An exposed phenylalanine lies at the heart of a helical site on the target, a DUF7344 domain-containing protein. Around it are aspartates, tyrosines and nonpolar side chains.

Target sequence: MSLTDEGDSRSLTPDTAFDLLGDGERRRALAALREFDDAVSLDRLAEATAARLEGTTPDDVATDQCERTAAMLHHAHLPRLEDADVVSYDPMSGEVELTEVGEELDPYFEVMEEYRESVPSE

Starting minibinder: PSRVVRELRRLLKRFGRDEFRRILMEGGFSRGFANFAINVLEDAEIAEAMYQLFPEYFRALLRVLEARA

This is the structural model for those sequences.
């Protein structure tokens, strides 16, 4: 029984989830990704991520900030998330999608979002 | 709030973020894990709710910090 634990499941352990959520930009990218029903472009994800980082709407985010966020997503965050099977990222199409493994983060976000919405932003 | 959460939040205020993170990392937690714990602990309501979901992890954090106190 113990021999099959490593090979049978792609479930997200709490150790991995906490590690992934420890980066503020990566955490906000995941929060933004949860809002899209289907695959989303890297550029749209970057805009939504940057907006969350600044506590504003996507319309108010500077273009250079979106470009910096897109670069960080492409080079650092999406590779890390893909290694954990949390997202599917196709660099050719530029599309990003949350996987079923990534949906295991929902309890963490439900806690954070519910209480964050009831507390004024910084 | 639960005693574990209160103690962790008290220690976070006492040590500050940098020392708290360093103690956790020396105790075997990854940097990301330690950062997430710190961010959660800065909001009492989020910390309590997260503790109810993962009480063993919060107790492990407290054990590491108390060993270094």
């Amino acid at each position: 029984m113990s021999l099959t634990d490593e090979g049978d499941s792609r479930s997200l352990t709490p150790d991995t989830a906490f590690d992934l959520l420890g980066d503020g930009e990566r955490r906000r990218a995941l929060a933004a990704l949860r809002e899209f029903d289907d695959a989303v472009s890297l550029d749209r994800l970057a805009e939504a991520t940057a907006a969350r980082l600044e506590g504003t709407t996507p319309d108010d985010v500077a273009t250079d900030q979106c470009e910096r966020t897109a670069a960080m997503l492409h080079h650092a965050h999406l590779p890390r998330l893909e290694d954990a099977d949390v997202v599917s990222y196709d660099p050719m199409s530029g599309e990003v999608e949350l996987t079923e493994v990534g949906e295991e983060l929902d309890p963490y976000f439900e806690v954070m979002e519910e209480y964050r919405e009831s507390v004024p932003s910084e | 709030p639960s005693r574990v959460v209160r103690e962790l939040r008290r220690l976070l205020k006492r040590f500050g973020r940098d020392e708290f993170r360093r103690i956790l990392m020396e105790g075997g937690f990854s940097r990301g894990f330690a950062n997430f714990a710190i961010n959660v602990l800065e909001d009492a309501e989020i910390a309590e709710a997260m503790y109810q979901l993962f009480p063993e992890y919060f107790r492990a954090l407290l054990r590491v910090l108390e060993a270094r106190a």

Every structure and outcome here is a computed prediction, and none has been measured. The phenylalanine is target Phe18, which binder Phe33, Phe36 and Phe54 meet at the start. Each candidate makes its swaps in the binder and is compared with the best design so far.

## Candidate 1

Is the F36L variant a predicted improvement over the starting design?

Result: No, it's a large step backward. Binder Phe36, in helix 3, lies against target Phe18, Leu21 and Met112, while the leucine variant cannot be placed reliably. The smaller side chain probably covers this nonpolar patch less well.

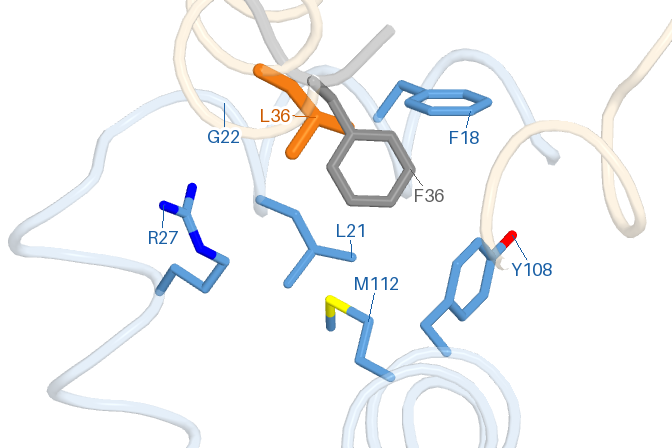
F36L near target Phe18, Leu21 and Met112, with the old side chain gray, the new one orange and target residues blue. Each close-up shows one of several predicted models, with close polar atoms joined by dashes; the text counts only contacts that most of the models share.

## Candidate 2

Would adopting D43F improve predicted binding?

Result: No, a setback. Binder Asp43 sits in a loop without lasting target contact, and the variant's binding position is uncertain. The contacts do not explain the loss.

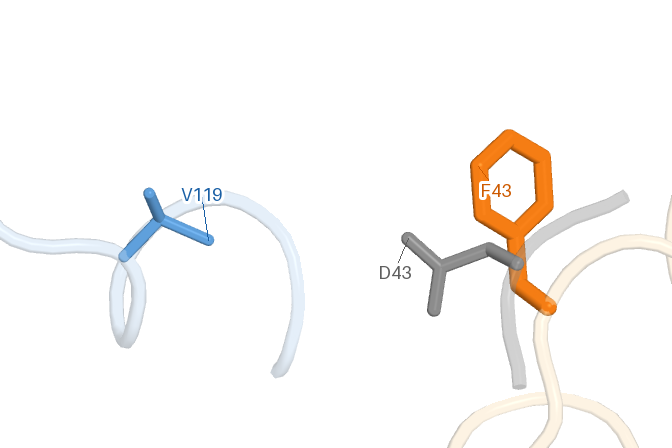
D43F with target Val119.

## Candidate 3

Does E45Y raise predicted binding?

Result: It doesn't; it lowers it. Binder Glu45, in helix 4, rests against target Tyr115. With tyrosine there is no dependable model of the complex, perhaps because a stiff ring fits less easily than a flexible acid.

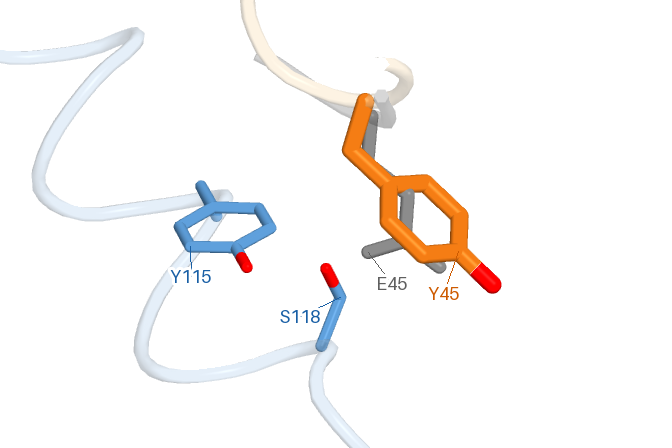
E45Y beside target Tyr115 and Ser118.

## Candidate 4

Is the F54Y variant expected to bind better than the best design so far?

Result: No, it's a long step backward. Binder Phe54 reaches from a loop to target Pro14, Phe18 and Tyr108. Tyrosine adds only a hydroxyl, yet the variant finds no convincing position, suggesting little tolerance for a polar extension at the ring's tip.

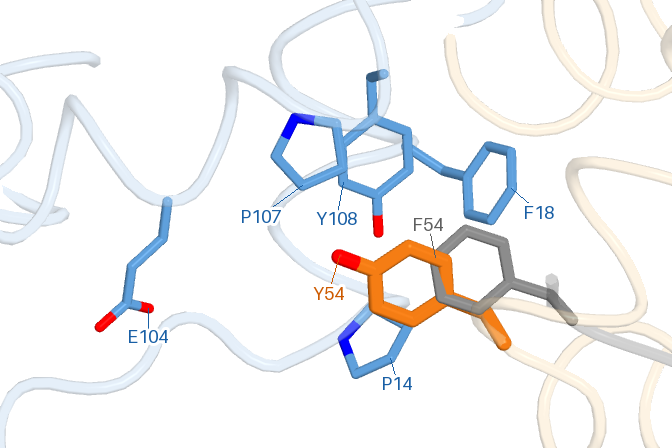
F54Y among target Pro14, Phe18 and Tyr108.

## Candidate 5

Would G32H together with Y57N improve modelled binding?

Result: No, a major setback. Binder Gly32 grazes target Phe18, Asp19 and Gly22, while binder Tyr57 lies against target Pro14 and Asp15 and hydrogen-bonds to the latter. The variant's placement is unclear. Crowding at 32, loss of the ring at 57, or both could be responsible.

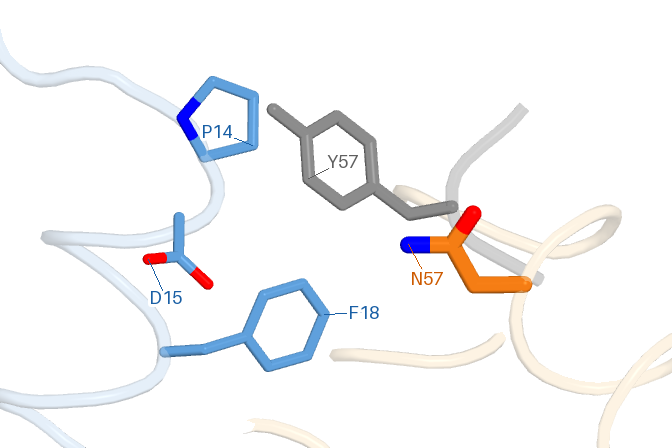
Y57N near target Pro14, Asp15 and Phe18.

## Candidate 6

Do F36W and I46S together raise predicted binding?

Result: They don't; they lower it sharply. Binder Phe36 covers the patch around target Leu21, and binder Ile46 meets target Met112 and Tyr115. No trustworthy complex emerges after the swaps. Tryptophan may be too bulky, or serine too small and polar, but their effects cannot be separated.

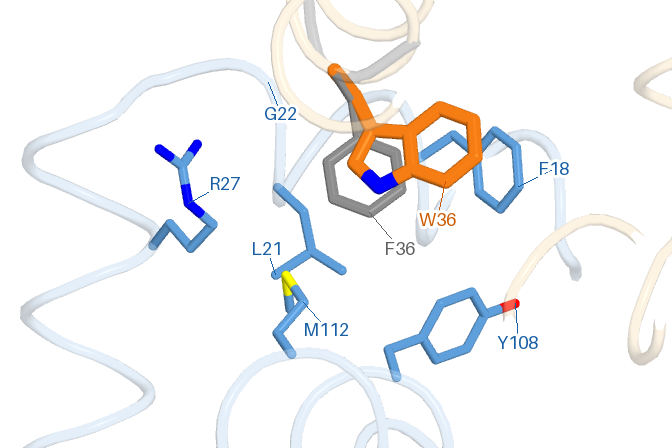
F36W overlaid on the earlier design's pose, with target Phe18, Leu21 and Met112.

## Candidate 7

Is the F33R variant a predicted improvement in binding?

Result: No, it's a step backward. Binder Phe33, in helix 3, leans on target Asp15 and Phe18. Arginine could in principle pair with the aspartate, but the variant has no settled position to support that idea.

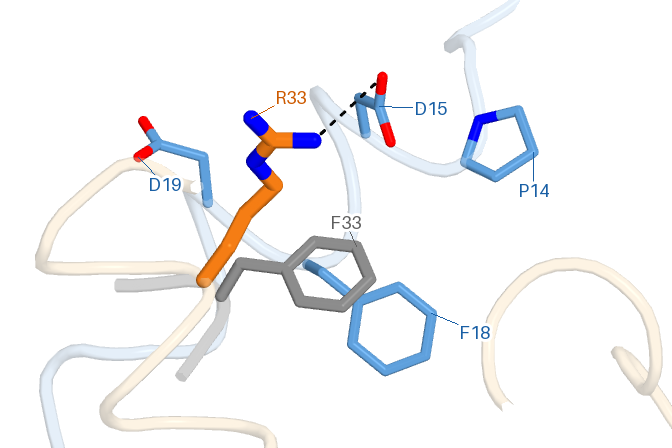
F33R near target Asp15, Phe18 and Asp19.

## Candidate 8

Would adopting N39K improve predicted binding?

Result: Yes, a large improvement, and N39K is carried forward. Binder Asn39, in helix 3, only brushes target Arg27, whereas lysine lies against it. Its longer hydrocarbon stem may help, but it also brings positive charges together, so the contacts explain the gain only partly.

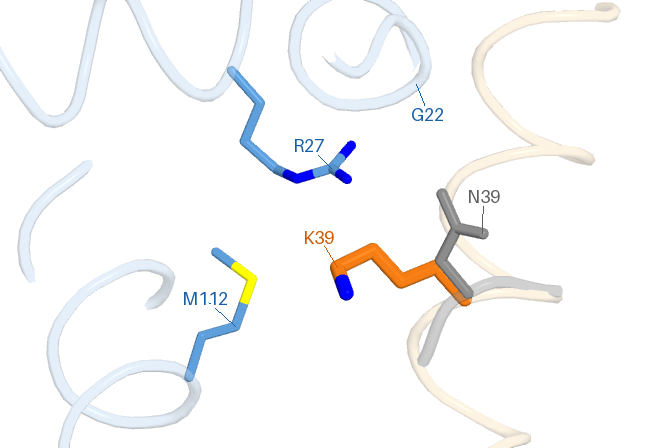
N39K with target Gly22, Arg27 and Met112.

## Candidate 9

Does F33L raise computed binding?

Result: It doesn't; it lowers it greatly. The swap removes the binder ring that meets target Asp15 and Phe18, leaving the docking uncertain. Branched leucine may fit this space poorly despite being nonpolar.

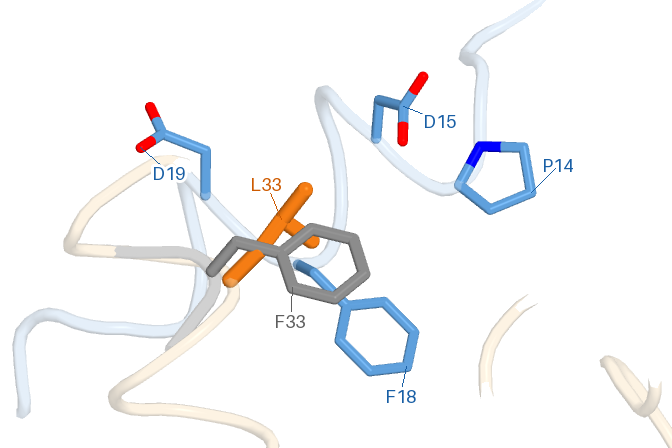
F33L overlaid on the earlier design's pose, with target Asp15 and Phe18.

## Candidate 10

Is the G32R variant a predicted improvement over the best design so far?

Result: No, it's a large step backward. At binder Gly32, helix 3 skims target Phe18, Asp19 and Gly22. The arginine variant cannot be positioned with confidence, plausibly because this close approach leaves no room for a long side chain.

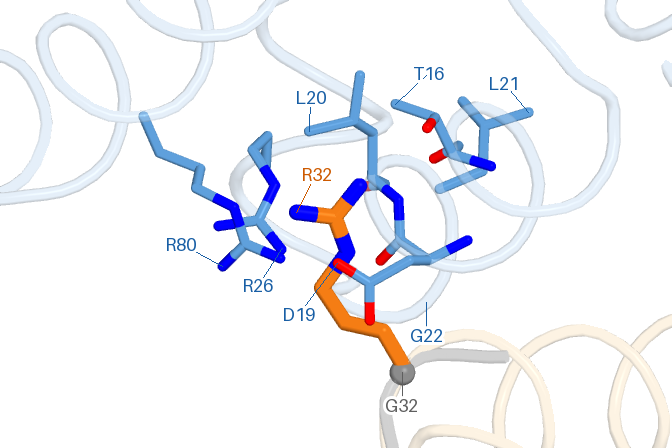
G32R overlaid on the earlier design's pose, with target Asp19 and Gly22.

## Candidate 11

Would switching to A49V improve modelled binding?

Result: No, a severe setback. Binder Ala49, in helix 4, nestles against target Val111 and Tyr115, and the variant lacks a reliable fit. Valine's branch may crowd the contact, and valine also favors helices less than alanine does.

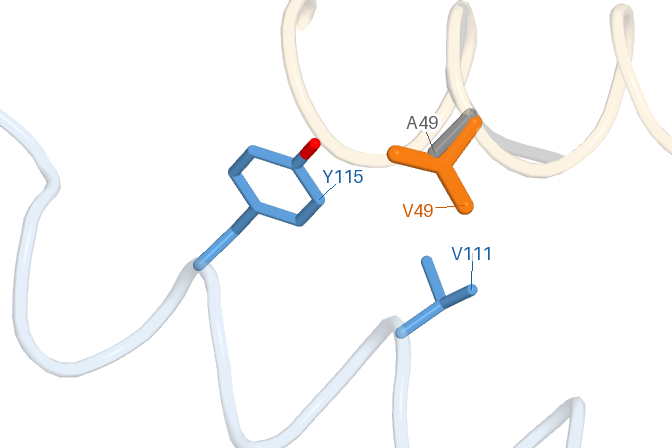
A49V overlaid on the earlier design's pose, with target Val111 and Tyr115.

## Candidate 12

Does F33D raise predicted binding?

Result: It doesn't; it lowers it steeply. Binder Phe33's contacts with target Asp15 and Phe18 give way to an ill-defined complex. Repulsion between the new acid and target Asp15 and Asp19 is a likely contributor.

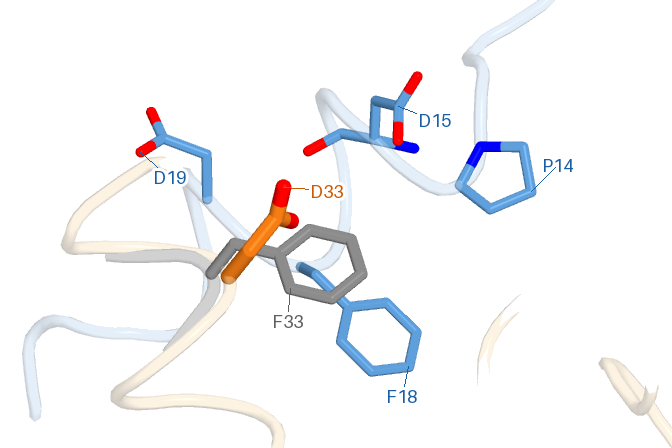
F33D overlaid on the earlier design's pose, with target Asp15, Phe18 and Asp19.

## Candidate 13

Is the F54H variant expected to bind better than the best design so far?

Result: Yes, an improvement, and F54H joins N39K. Binder His54 keeps phenylalanine's contacts with target Pro14, Phe18 and Tyr108 and adds a hydrogen bond to Tyr108, which binder Leu53 now also meets. This compact ring seems to supply a polar partner without the extra length of tyrosine.

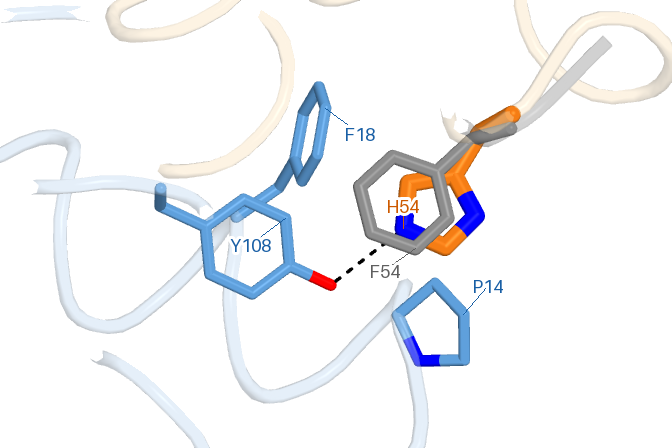
F54H among target Pro14, Phe18 and Tyr108.

## Candidate 14

Would F33A together with K39L improve predicted binding?

Result: Yes, an improvement; both are kept, alongside F54H. Binder Ala33 retains contact with target Phe18 but not Asp15. Binder Leu39 only grazes target Arg27 and removes the positive charge beside it.

Elsewhere, target Phe18 gains binder Ala37 and Tyr57 as neighbors and loses His54, while binder Ile46 trades target Met112 for Val111. Repacking or reduced repulsion could explain the gain, and neither swap can be credited alone.

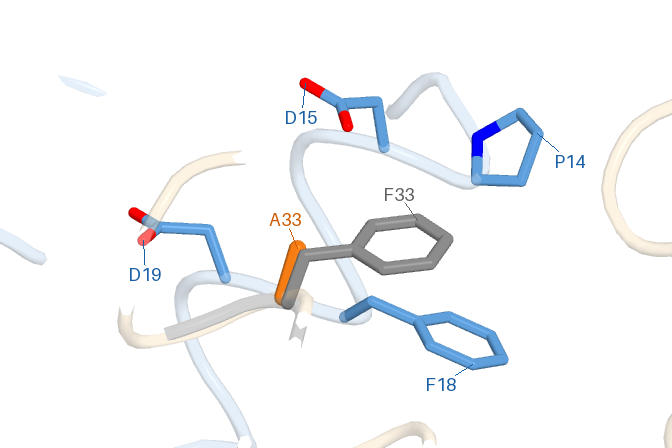
F33A near target Asp15 and Phe18.

## Candidate 15

Do F29Y and N35D together raise predicted binding?

Result: They don't; it is about flat, and neither is kept. Either ring at binder position 29 just brushes target Asp15, and binder Asp35 meets target Gly22 as asparagine does.

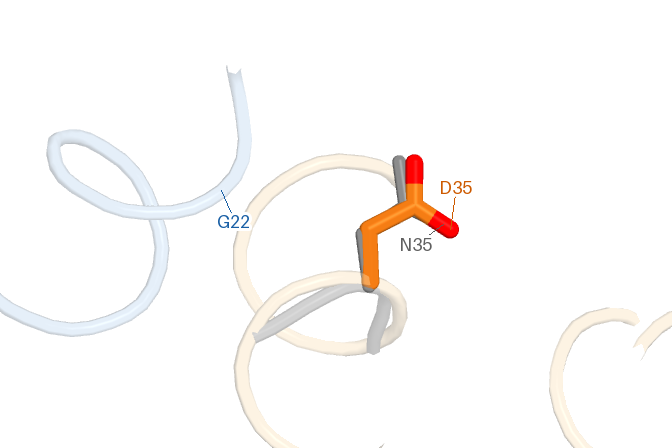
N35D beside target Gly22.

## Candidate 16

Is the variant with H54V and Y57L a predicted improvement?

Result: No, it's on par and is not carried forward. The hydrogen bonds to target Tyr108 and Asp15 disappear, but binder Val54 reaches target Phe18, and binder Leu39 and Met50 reach target Met112. Binder Ile46 and Phe58 lose target Val111 and Phe18, respectively. The gains and losses may roughly cancel.

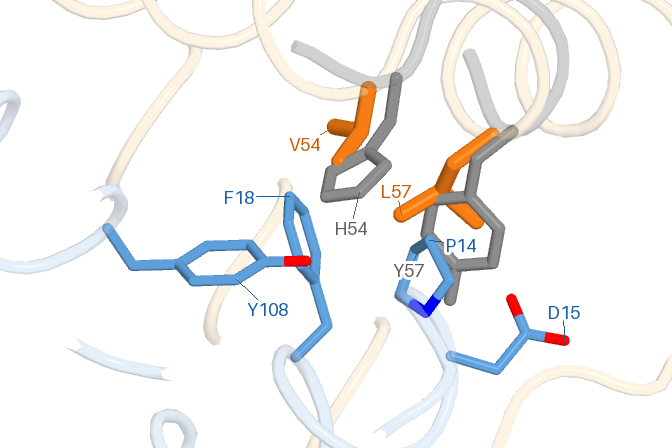
H54V and Y57L with target Pro14, Asp15, Phe18 and Tyr108.

## Candidate 17

Would adopting L53A improve modelled binding?

Result: No, it's a lateral change, so leucine stays. In the best design so far, binder Leu53 touches target Pro107, while alanine makes no consistent contact. That interaction appears to contribute little.

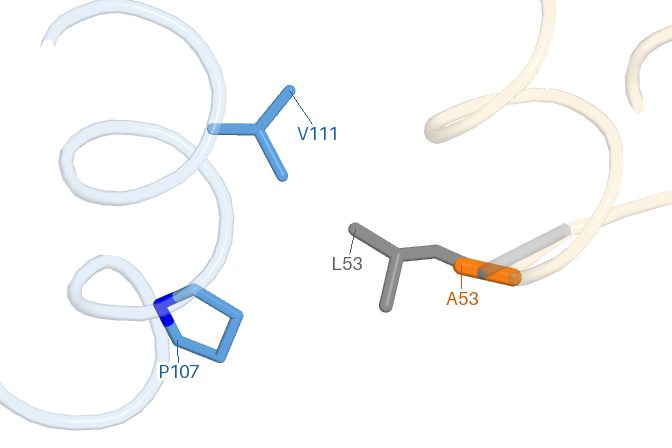
L53A near target Pro107 and Val111.

## Candidate 18

Does S30D raise predicted binding?

Result: It doesn't; it stays about level, and serine is retained. Binder Ser30 hydrogen-bonds from a loop to target Asp19. Aspartate puts a negative charge near target Asp15 and Asp19, but the backbones of binder Gly32 and Ala33 gain hydrogen bonds to Asp19, possibly offsetting the repulsion.

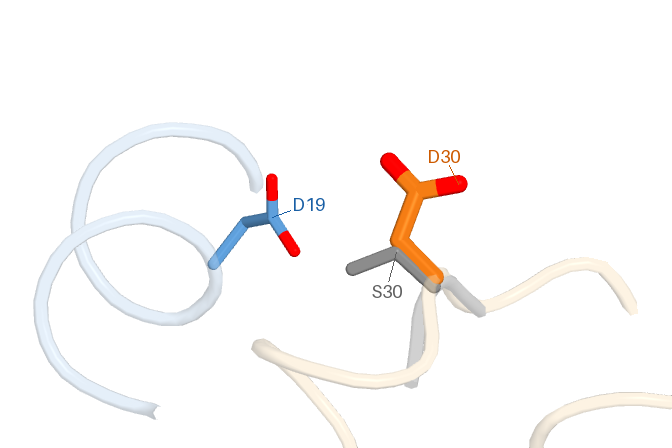
S30D beside target Asp19.

## Candidate 19

Is the M50F variant expected to bind better than the best design so far?

Result: No, it's on par, so methionine stays. Binder Met50 meets target Tyr108 and Val111. Phenylalanine also reaches target Phe18 and Met112, and binder Phe36 picks up target Arg27. The contacts do not explain why broader packing brings no gain.

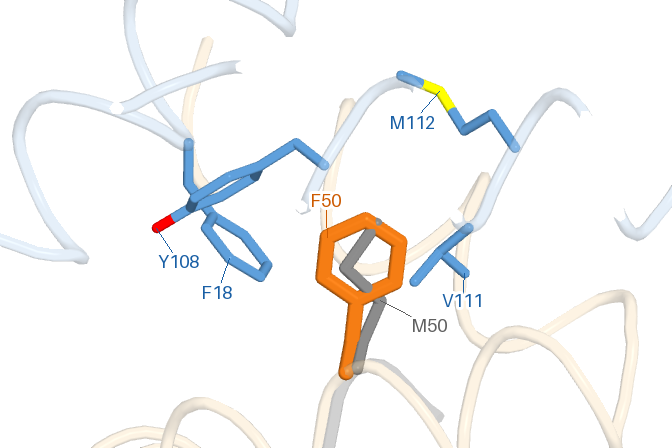
M50F among target Phe18, Tyr108, Val111 and Met112.

## What the predictions favor

The best design overall is candidate 14, which differs from the start by F33A, N39L and F54H. It is predicted to bind far better, with a confidently modelled interface.

Final sequence: PSRVVRELRRLLKRFGRDEFRRILMEGGFSRGAANFAILVLEDAEIAEAMYQLHPEYFRALLRVLEARA

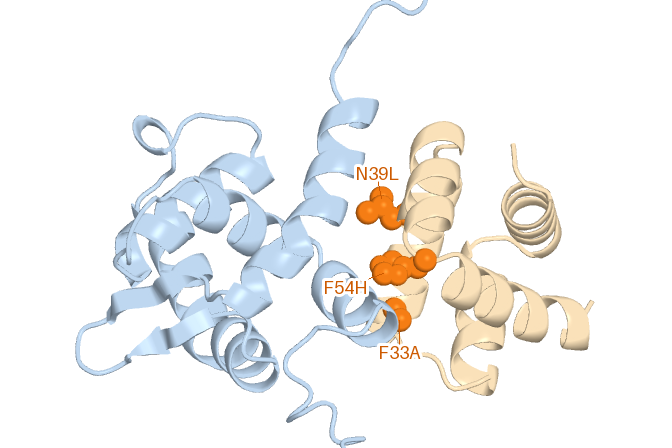
The final complex, with the target pale blue, the binder pale orange and side chains that differ from the start as orange spheres.

The predictions favor a largely nonpolar binder face. Binder Phe36 covers target Phe18, Leu21 and Met112, with binder Ala33, Ala37, Tyr57 and Phe58 also surrounding Phe18. On binder helix 4, Glu45, Ile46, Ala49 and Met50 line the target surface formed by Tyr108, Val111 and Tyr115.

Binder Ser30, His54 and Tyr57 hydrogen-bond to target Asp19, Tyr108 and Asp15, respectively, though variants that trade these bonds for other contacts fare about as well. At binder position 54, histidine is favored over phenylalanine. At 39, lysine beats asparagine, and leucine paired with Ala33 does better still. Positions 50 and 53 tolerate phenylalanine and alanine, respectively.

In the binder, the predictions argue against enlarging Gly32 or Ala49, replacing Phe36, or placing arginine, leucine or aspartate at 33. They also disfavor phenylalanine at 43 and tyrosine at 45 or 54.